Nanobody substitutions against an RNA-binding S4 domain-containing protein

Target, an RNA-binding S4 domain-containing protein from Alphaproteobacteria, possibly one domain of it: MRLDKWLFYSRFFNTRAKSSEACSSGNILVNKIKKYNSSYNVSINDIITLAKDQKVNIVKILKLPKNRISPKDTKLTYEQIK

Starting nanobody (VHH): DVQLVESGGGLVQPGGSLRLSCAASGRTISDDVVGWFRQAPGKAREFVVAIWGSIPLGDAVSLEGRFTISRDNAKNTVYLQINSLRPEDTAVYYCASREVVYTINAFKPEDYDYWGQGTLVTVSS

Structure prediction before any mutation:
Amino acid sequence: MRLDKWLFYSRFFNTRAKSSEACSSGNILVNKIKKYNSSYNVSINDIITLAKDQKVNIVKILKLPKNRISPKDTKLTYEQIK
Amino acid sequence: DVQLVESGGGLVQPGGSLRLSCAASGRTISDDVVGWFRQAPGKAREFVVAIWGSIPLGDAVSLEGRFTISRDNAKNTVYLQINSLRPEDTAVYYCASREVVYTINAFKPEDYDYWGQGTLVTVSS
């Protein structure tokens, strides 16, 4: 699944354009490596590192959603690594 | 280990500006979360602003955008530009750093591993 799509569907960003911009700006790591290419394919168990809400979040992908999920269900697609 | 040394504090008149520096040694901090905190006499240490890589992580809302964080990775140094200074900005200013191994709340002092000794900023009343 595309990285920018996963970020948008999981509601880390409000638009797919913002998800893509975060990738191209070097603001997204997959398995500790910056992924500038927003079309990079992510899989279940990949580790995403990203800045949001005055946090640097480290999350593990649990699901690859087919559509943008509801705000209350966002934690079904990832596990936050604490 | 990393050692952090703040500098650039001093006495300034209201409306003035200062640039604080946080020089790191022992390890590069270019990929760390680096935060600035301050502590006024008799108050708890409060969050000022933080950065991760080239990404500003935001500042405290009460600062009204008067404080800007930047970095010079060639010098392994993070800066805090303090503008439009007010007497209530009088405090000891600390920099802190943390490697990104777990989720980090940039505004929480307890999430940082390394701290500088602080530099005093005094804004005359």

Residues are numbered sequentially along each chain, with no antibody scheme. All structures and outcomes here come from prediction, and no affinity was measured.

The site centred on two target strands, T49–A51 and K55–I58, bordered by N27, L29, Q54 and the C-terminal Q80–K82. From the binder's CDR2, W52 lay against target L29, T49, L50, A51 and V56, with binder I55 beside it. In CDR3, T103, I104 and A106 made hydrogen bonds to the target backbone. The starting nanobody was the first baseline, and each variant was compared with the best design up to that point.

Variant 1. G53L in CDR2 scored above the baseline and was carried forward. The glycine had no steady contact, whereas leucine brushed target G26, N27, L29 and K34, and binder T103 gained packing on target K55. Leucine may have covered the edge of the nonpolar patch around L29, although its contacts were light.

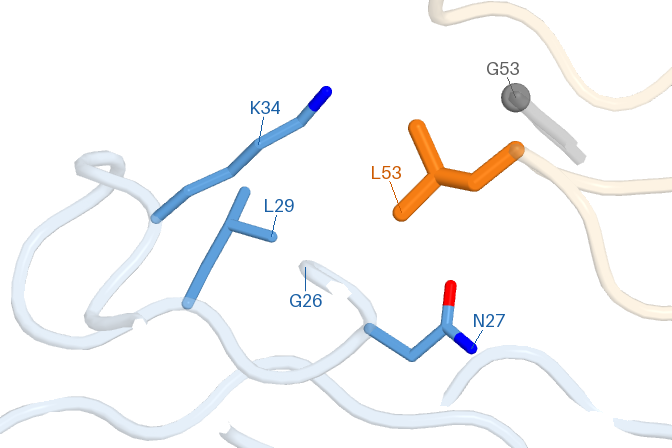
G53L near target G26, N27, L29 and K34, with the old side chain gray, the new one orange and target residues blue. Here and below, any dashes link polar atoms that lie close in one sampled model; some don't hold up in repeat predictions, and the text doesn't count them.

Variant 2. I55E in CDR2, with V100I and Y102F in CDR3, scored below the baseline. Glutamate still packed on target N27 and added a hydrogen bond to it, but lost isoleucine's contact with target A51. Binder I100 stayed on target V56 and I58, and binder F102 on target K82. The lost nonpolar contact is a plausible cause, but no substitution was isolated.

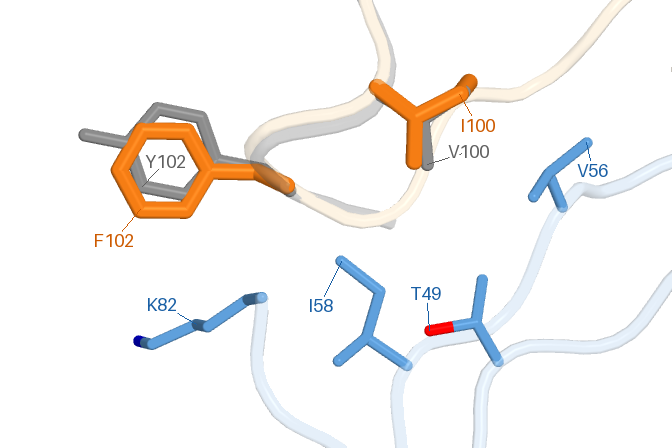
V100I and Y102F with target T49, V56, I58 and K82.

Variant 3. With V33D in CDR1 and A106S in CDR3, the design scored far below the baseline. No reliable complex was predicted. Previously the valine had rested on target V56, and the alanine had made a backbone hydrogen bond with target Q54. Burying a carboxylate against V56 would be costly, though the serine may also have contributed.

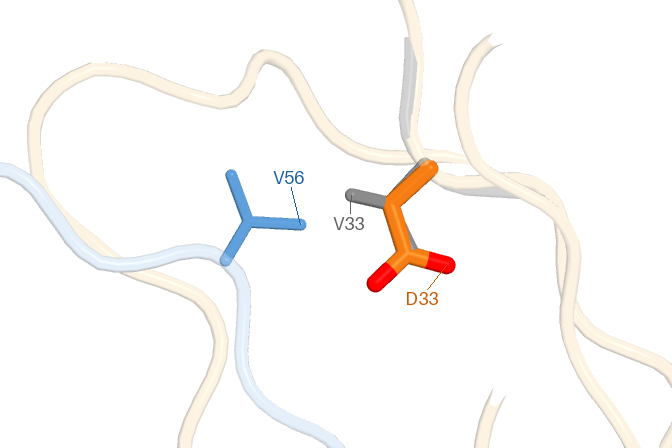
V33D, laid onto the earlier design's pose, beside target V56.

Variant 4. V33Y alone scored below the baseline. Tyrosine packed on target V56 as valine had, and binder D31 gained a salt bridge with target K34. However, binder T103 lost its packing on target K55, and binder A106 its backbone bond to target Q54. The larger ring probably nudged CDR3 out of place.

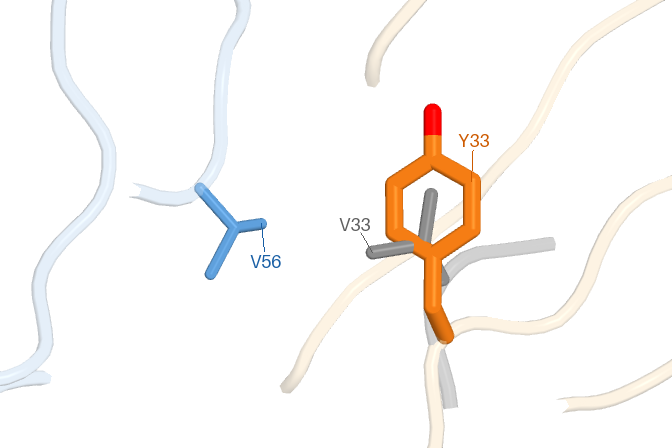
V33Y beside target V56.

Variant 5. S30D in CDR1 scored about level with the baseline and was not kept. Neither residue touched the target steadily, so the added charge apparently had no partner.

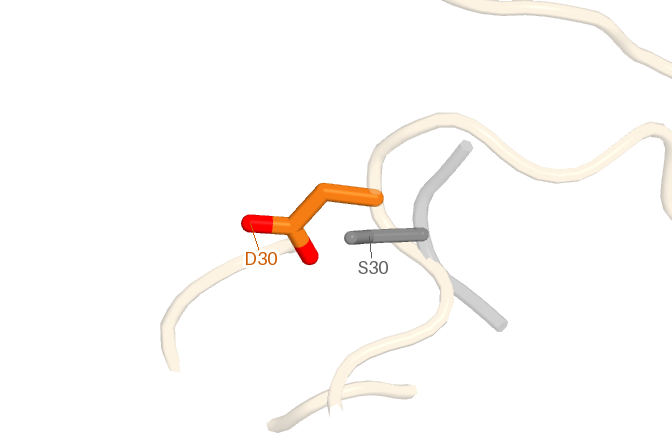
S30D, with no target residue close enough to be drawn.

Variant 6. Combining W52S in CDR2 with T103I in CDR3 gave a score far below the baseline. The binder's placement became uncertain. Serine removed the ring that had spanned the target surface from L29 to V56. Isoleucine removed the hydroxyl of a threonine that had hydrogen-bonded to target Q80 and the backbone of target I58 and I81. Either loss could have been enough.

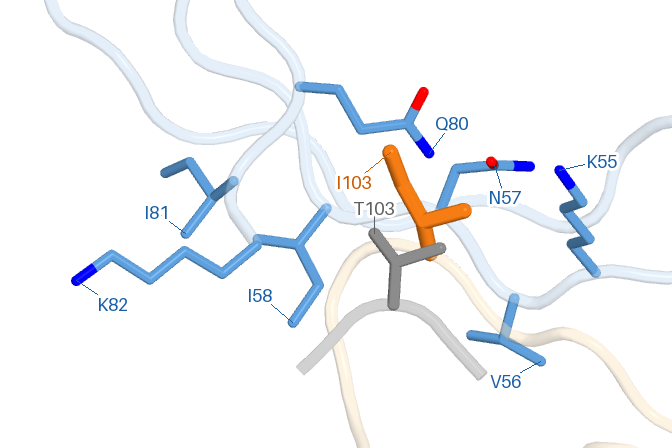
T103I, laid onto the earlier design's pose, with target K55–I58 and Q80–K82.

Variant 7. W52F and S54T in CDR2, together with V100P in CDR3, scored above the baseline, and all three were kept. Phenylalanine held tryptophan's contacts except target A51. Threonine retained serine's hydrogen bond to target N27 and added a backbone bond and packing there. Proline stayed on target V56 and exchanged target I58 for T49. Elsewhere, binder L53 settled on target L29, and binder G58 and T103 gained backbone bonds to target Q54 and I81 respectively. Binder T103 lost its hydrogen bond to target Q80, and binder N105 its packing on target K55. A closer CDR2 fit may explain the gain, which belonged to the set as a whole.

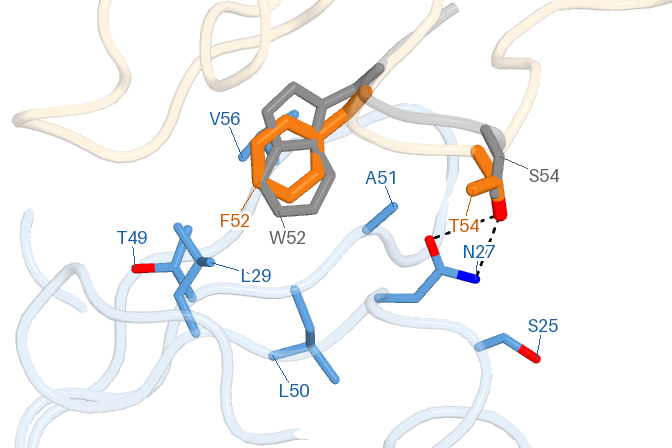
W52F and S54T with target S25, N27, L29, T49–A51 and V56.

Variant 8. I55F and G58I in CDR2, plus T103G in CDR3, scored far below the baseline. The prediction gave no dependable pose. Binder I55 had packed on target N27 and A51, binder G58 had bonded through its backbone to target Q54, and binder T103 had tied target I58 to the C-terminal segment. Crowding in CDR2 and loss of the threonine side chain were both possible causes.

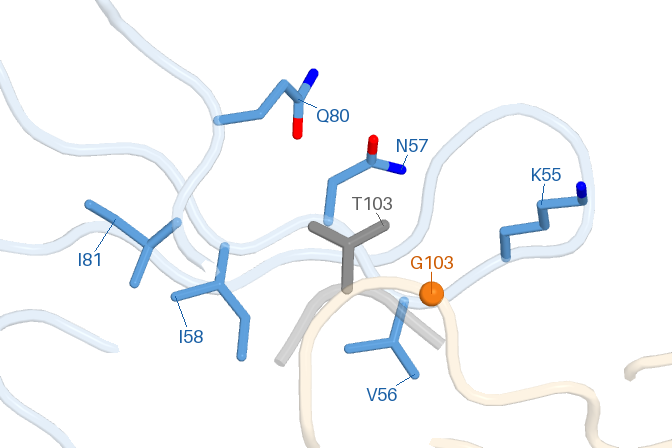
T103G with target K55–I58, Q80 and I81.

Variant 9. On its own, T103N scored far below the baseline. Threonine had packed on target K55, N57 and Q80 and hydrogen-bonded to the backbone of target I58 and I81, but asparagine held no steady contact. Binder V33, F52 and G58 also lost contacts, and a few new ones did not compensate. Polarity alone was evidently insufficient: the site probably needs a hydroxyl at threonine's short reach.

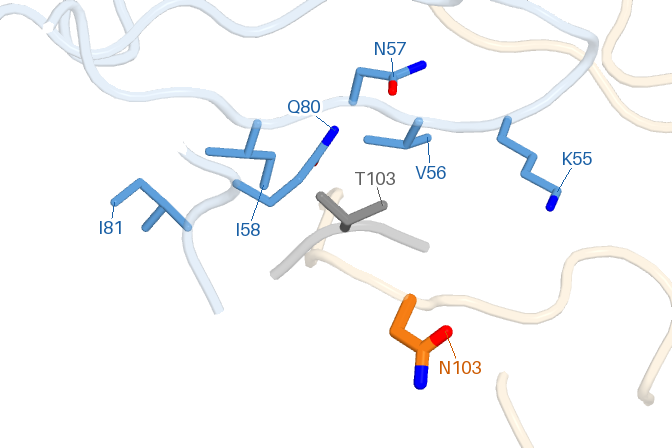
T103N with target K55–I58, Q80 and I81.

Variant 10. F52V in CDR2 left the score far below the baseline. No convincing binding pose remained. Phenylalanine had covered target L29, T49, L50 and V56, and valine, although also hydrophobic, was probably too small to span them. Both aromatic residues tried here had supported the interface.

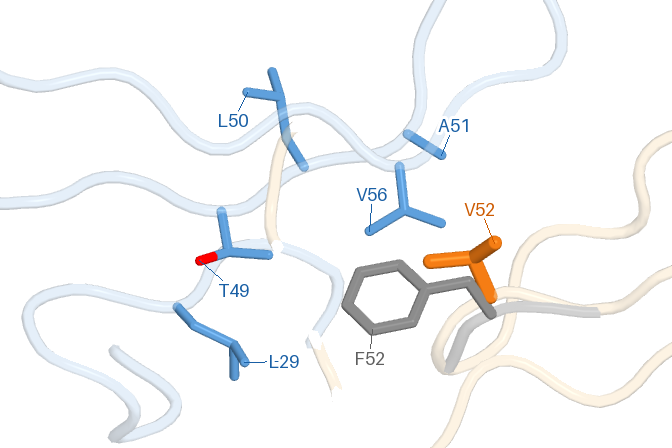
F52V, laid onto the earlier design's pose, with target L29, T49–A51 and V56.

Variant 11. The pairing of L53F in CDR2 and T103I in CDR3 scored far below the baseline. The complex could not be modelled with confidence. Leucine had packed on target N27 and L29, and threonine had supplied hydrogen bonds that an isoleucine side chain cannot make. Given variant 9, position 103 was the likelier cause, leaving L53F unresolved.

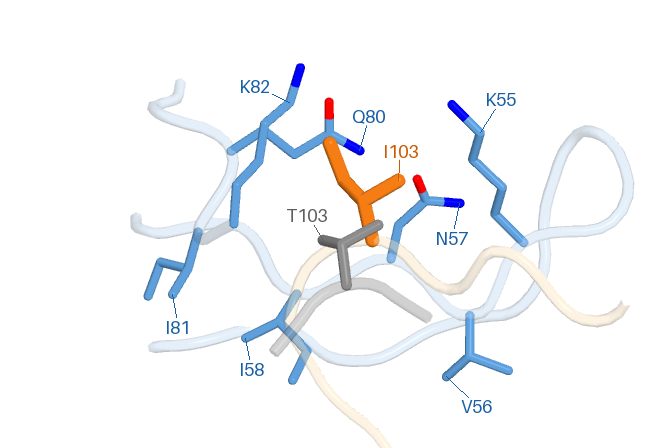
T103I, laid onto the earlier design's pose, with target K55–I58 and Q80–K82.

Variant 12. D31T in CDR1 and N105E in CDR3 together scored above the baseline and were carried forward. Position 31 gave up a salt bridge with target K34 and instead packed on target L29. Binder N105 had only grazed target Q54 and K55, whereas the longer, negatively charged glutamate packed on K55 and formed a salt bridge with it. Binder F52 also regained target A51, and binder L53 packed on target K34. Both new side chains suited their neighbours, but their separate effects were not tested.

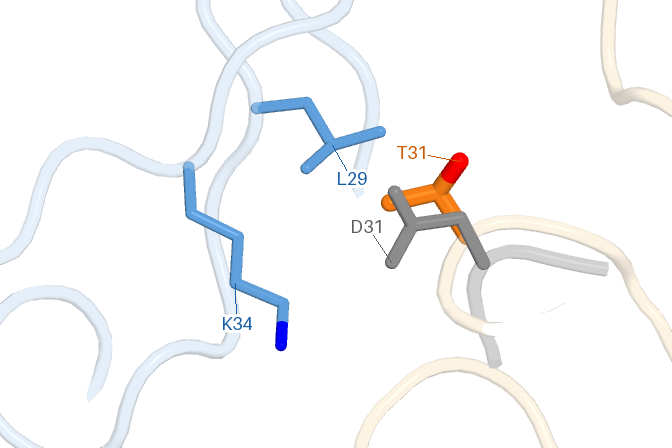
D31T with target L29 and K34.

Variant 13. T103E in CDR3 scored far below the baseline. Threonine's hydrogen bonds to target I58, Q80 and I81 gave way to a glancing contact with target K82. Binder I104 lost its backbone bond to target V56, and binder V33 and E105 lost packing. Despite the nearby lysines, glutamate was probably too long, and a carboxylate cannot donate a hydrogen bond as a hydroxyl does.

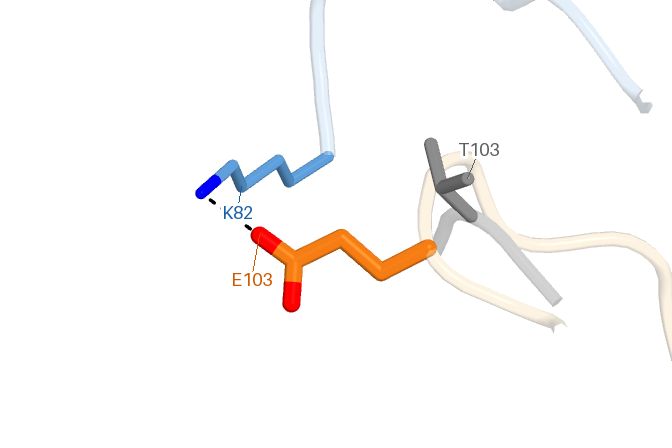
T103E near target K82, with the old binder laid onto the new pose.

Variant 14. Shortening a CDR3 side chain with I104V put the score below the baseline. Isoleucine had made a backbone hydrogen bond with target V56, while valine only brushed target K55 and V56. The side chain may help position the loop, though the contacts did not show how.

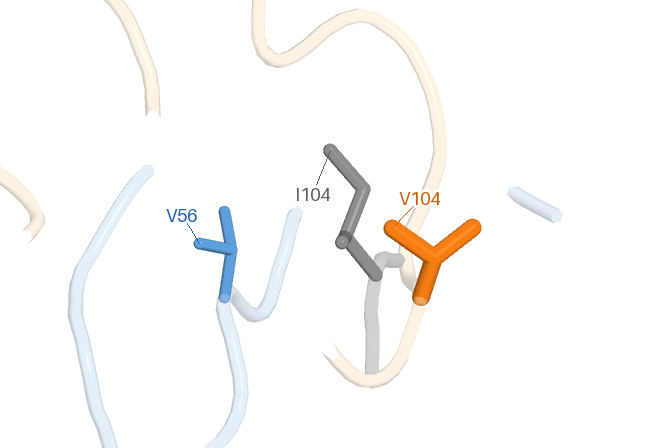
I104V beside target V56.

Variant 15. I55V in CDR2 combined with T103E in CDR3 scored far below the baseline. Valine kept target A51 but lost target N27. Glutamate packed on target K55 and made a backbone bond with target V56, replacing threonine's bonds to target I58, Q80 and I81. This suggested a shifted CDR3. T103E had already caused a large drop alone, so the valine's share was unclear.

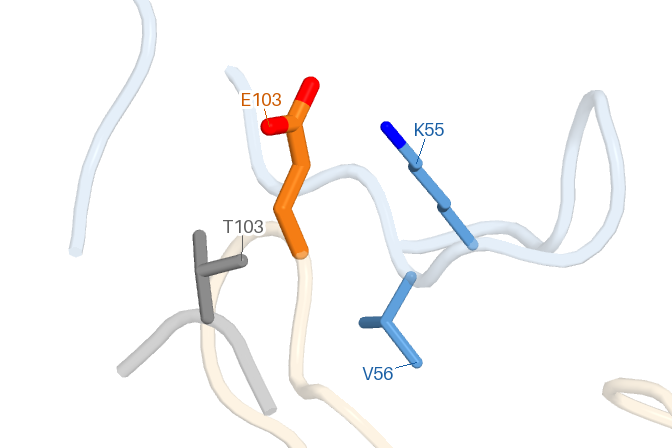
T103E with target K55 and V56, the old binder laid onto the new pose.

Variant 16. I55V by itself also scored far below the baseline. Isoleucine had bridged target N27 and A51, but with valine no trustworthy pose emerged. The lost N27 contact in variant 15 suggests that valine lacked the reach, although that is a thin explanation for so large an effect from one methylene group.

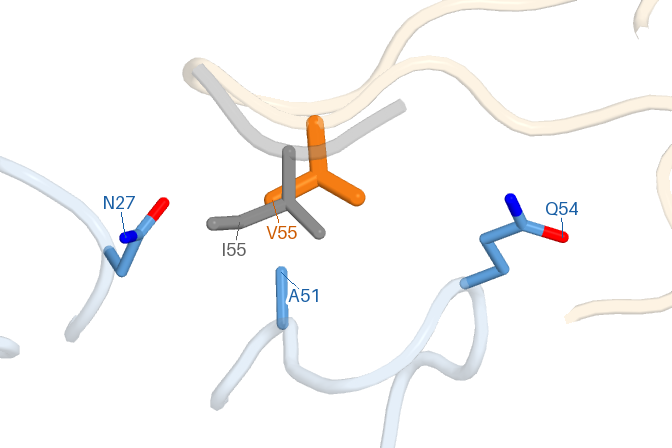
I55V, with target N27, A51 and Q54.

The best design was variant 12, carrying D31T, W52F, G53L, S54T, V100P and N105E. It scored far above the starting nanobody, and its interface was predicted with confidence.

Final sequence: DVQLVESGGGLVQPGGSLRLSCAASGRTISTDVVGWFRQAPGKAREFVVAIFLTIPLGDAVSLEGRFTISRDNAKNTVYLQINSLRPEDTAVYYCASREPVYTIEAFKPEDYDYWGQGTLVTVSS

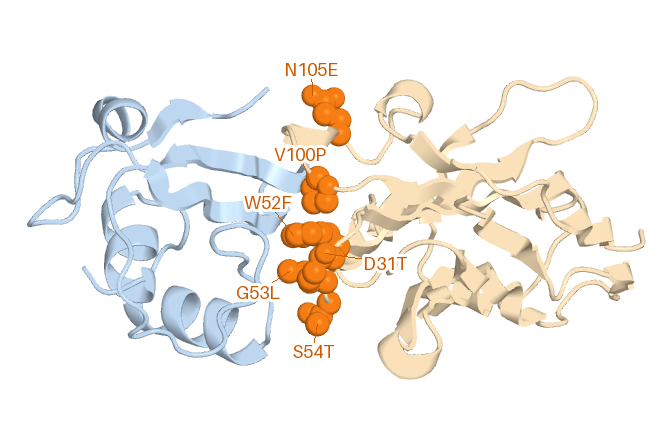
The final complex, with the target pale blue, the binder pale orange and side chains that differ from the start shown as orange spheres.

The predictions favor a binder that covers the target's L29, T49–A51 and V56 surface while hydrogen-bonding to the backbone at V56, I58 and I81. The clearest preferences were for an aromatic ring at binder position 52, isoleucine at 55 and threonine at 103. Binder V33 and I104, both facing target V56, were also worth keeping.

Around that core, the predictions favor leucine over glycine at binder position 53. Binder T54 against target N27, P100 against target T49 and V56, T31 against target L29 and E105 against target K55 all belonged to improved designs, but were supported only in combination. The unchanged binder E99 also formed a salt bridge with target K32 in the final model.

The substitutions to avoid on this evidence are valine at binder 52, 55 or 104, tyrosine at 33, and asparagine or glutamate at 103. Acidic side chains looked best placed at the rim, within reach of a target lysine, and away from the nonpolar patch and the backbone contacts of binder T103.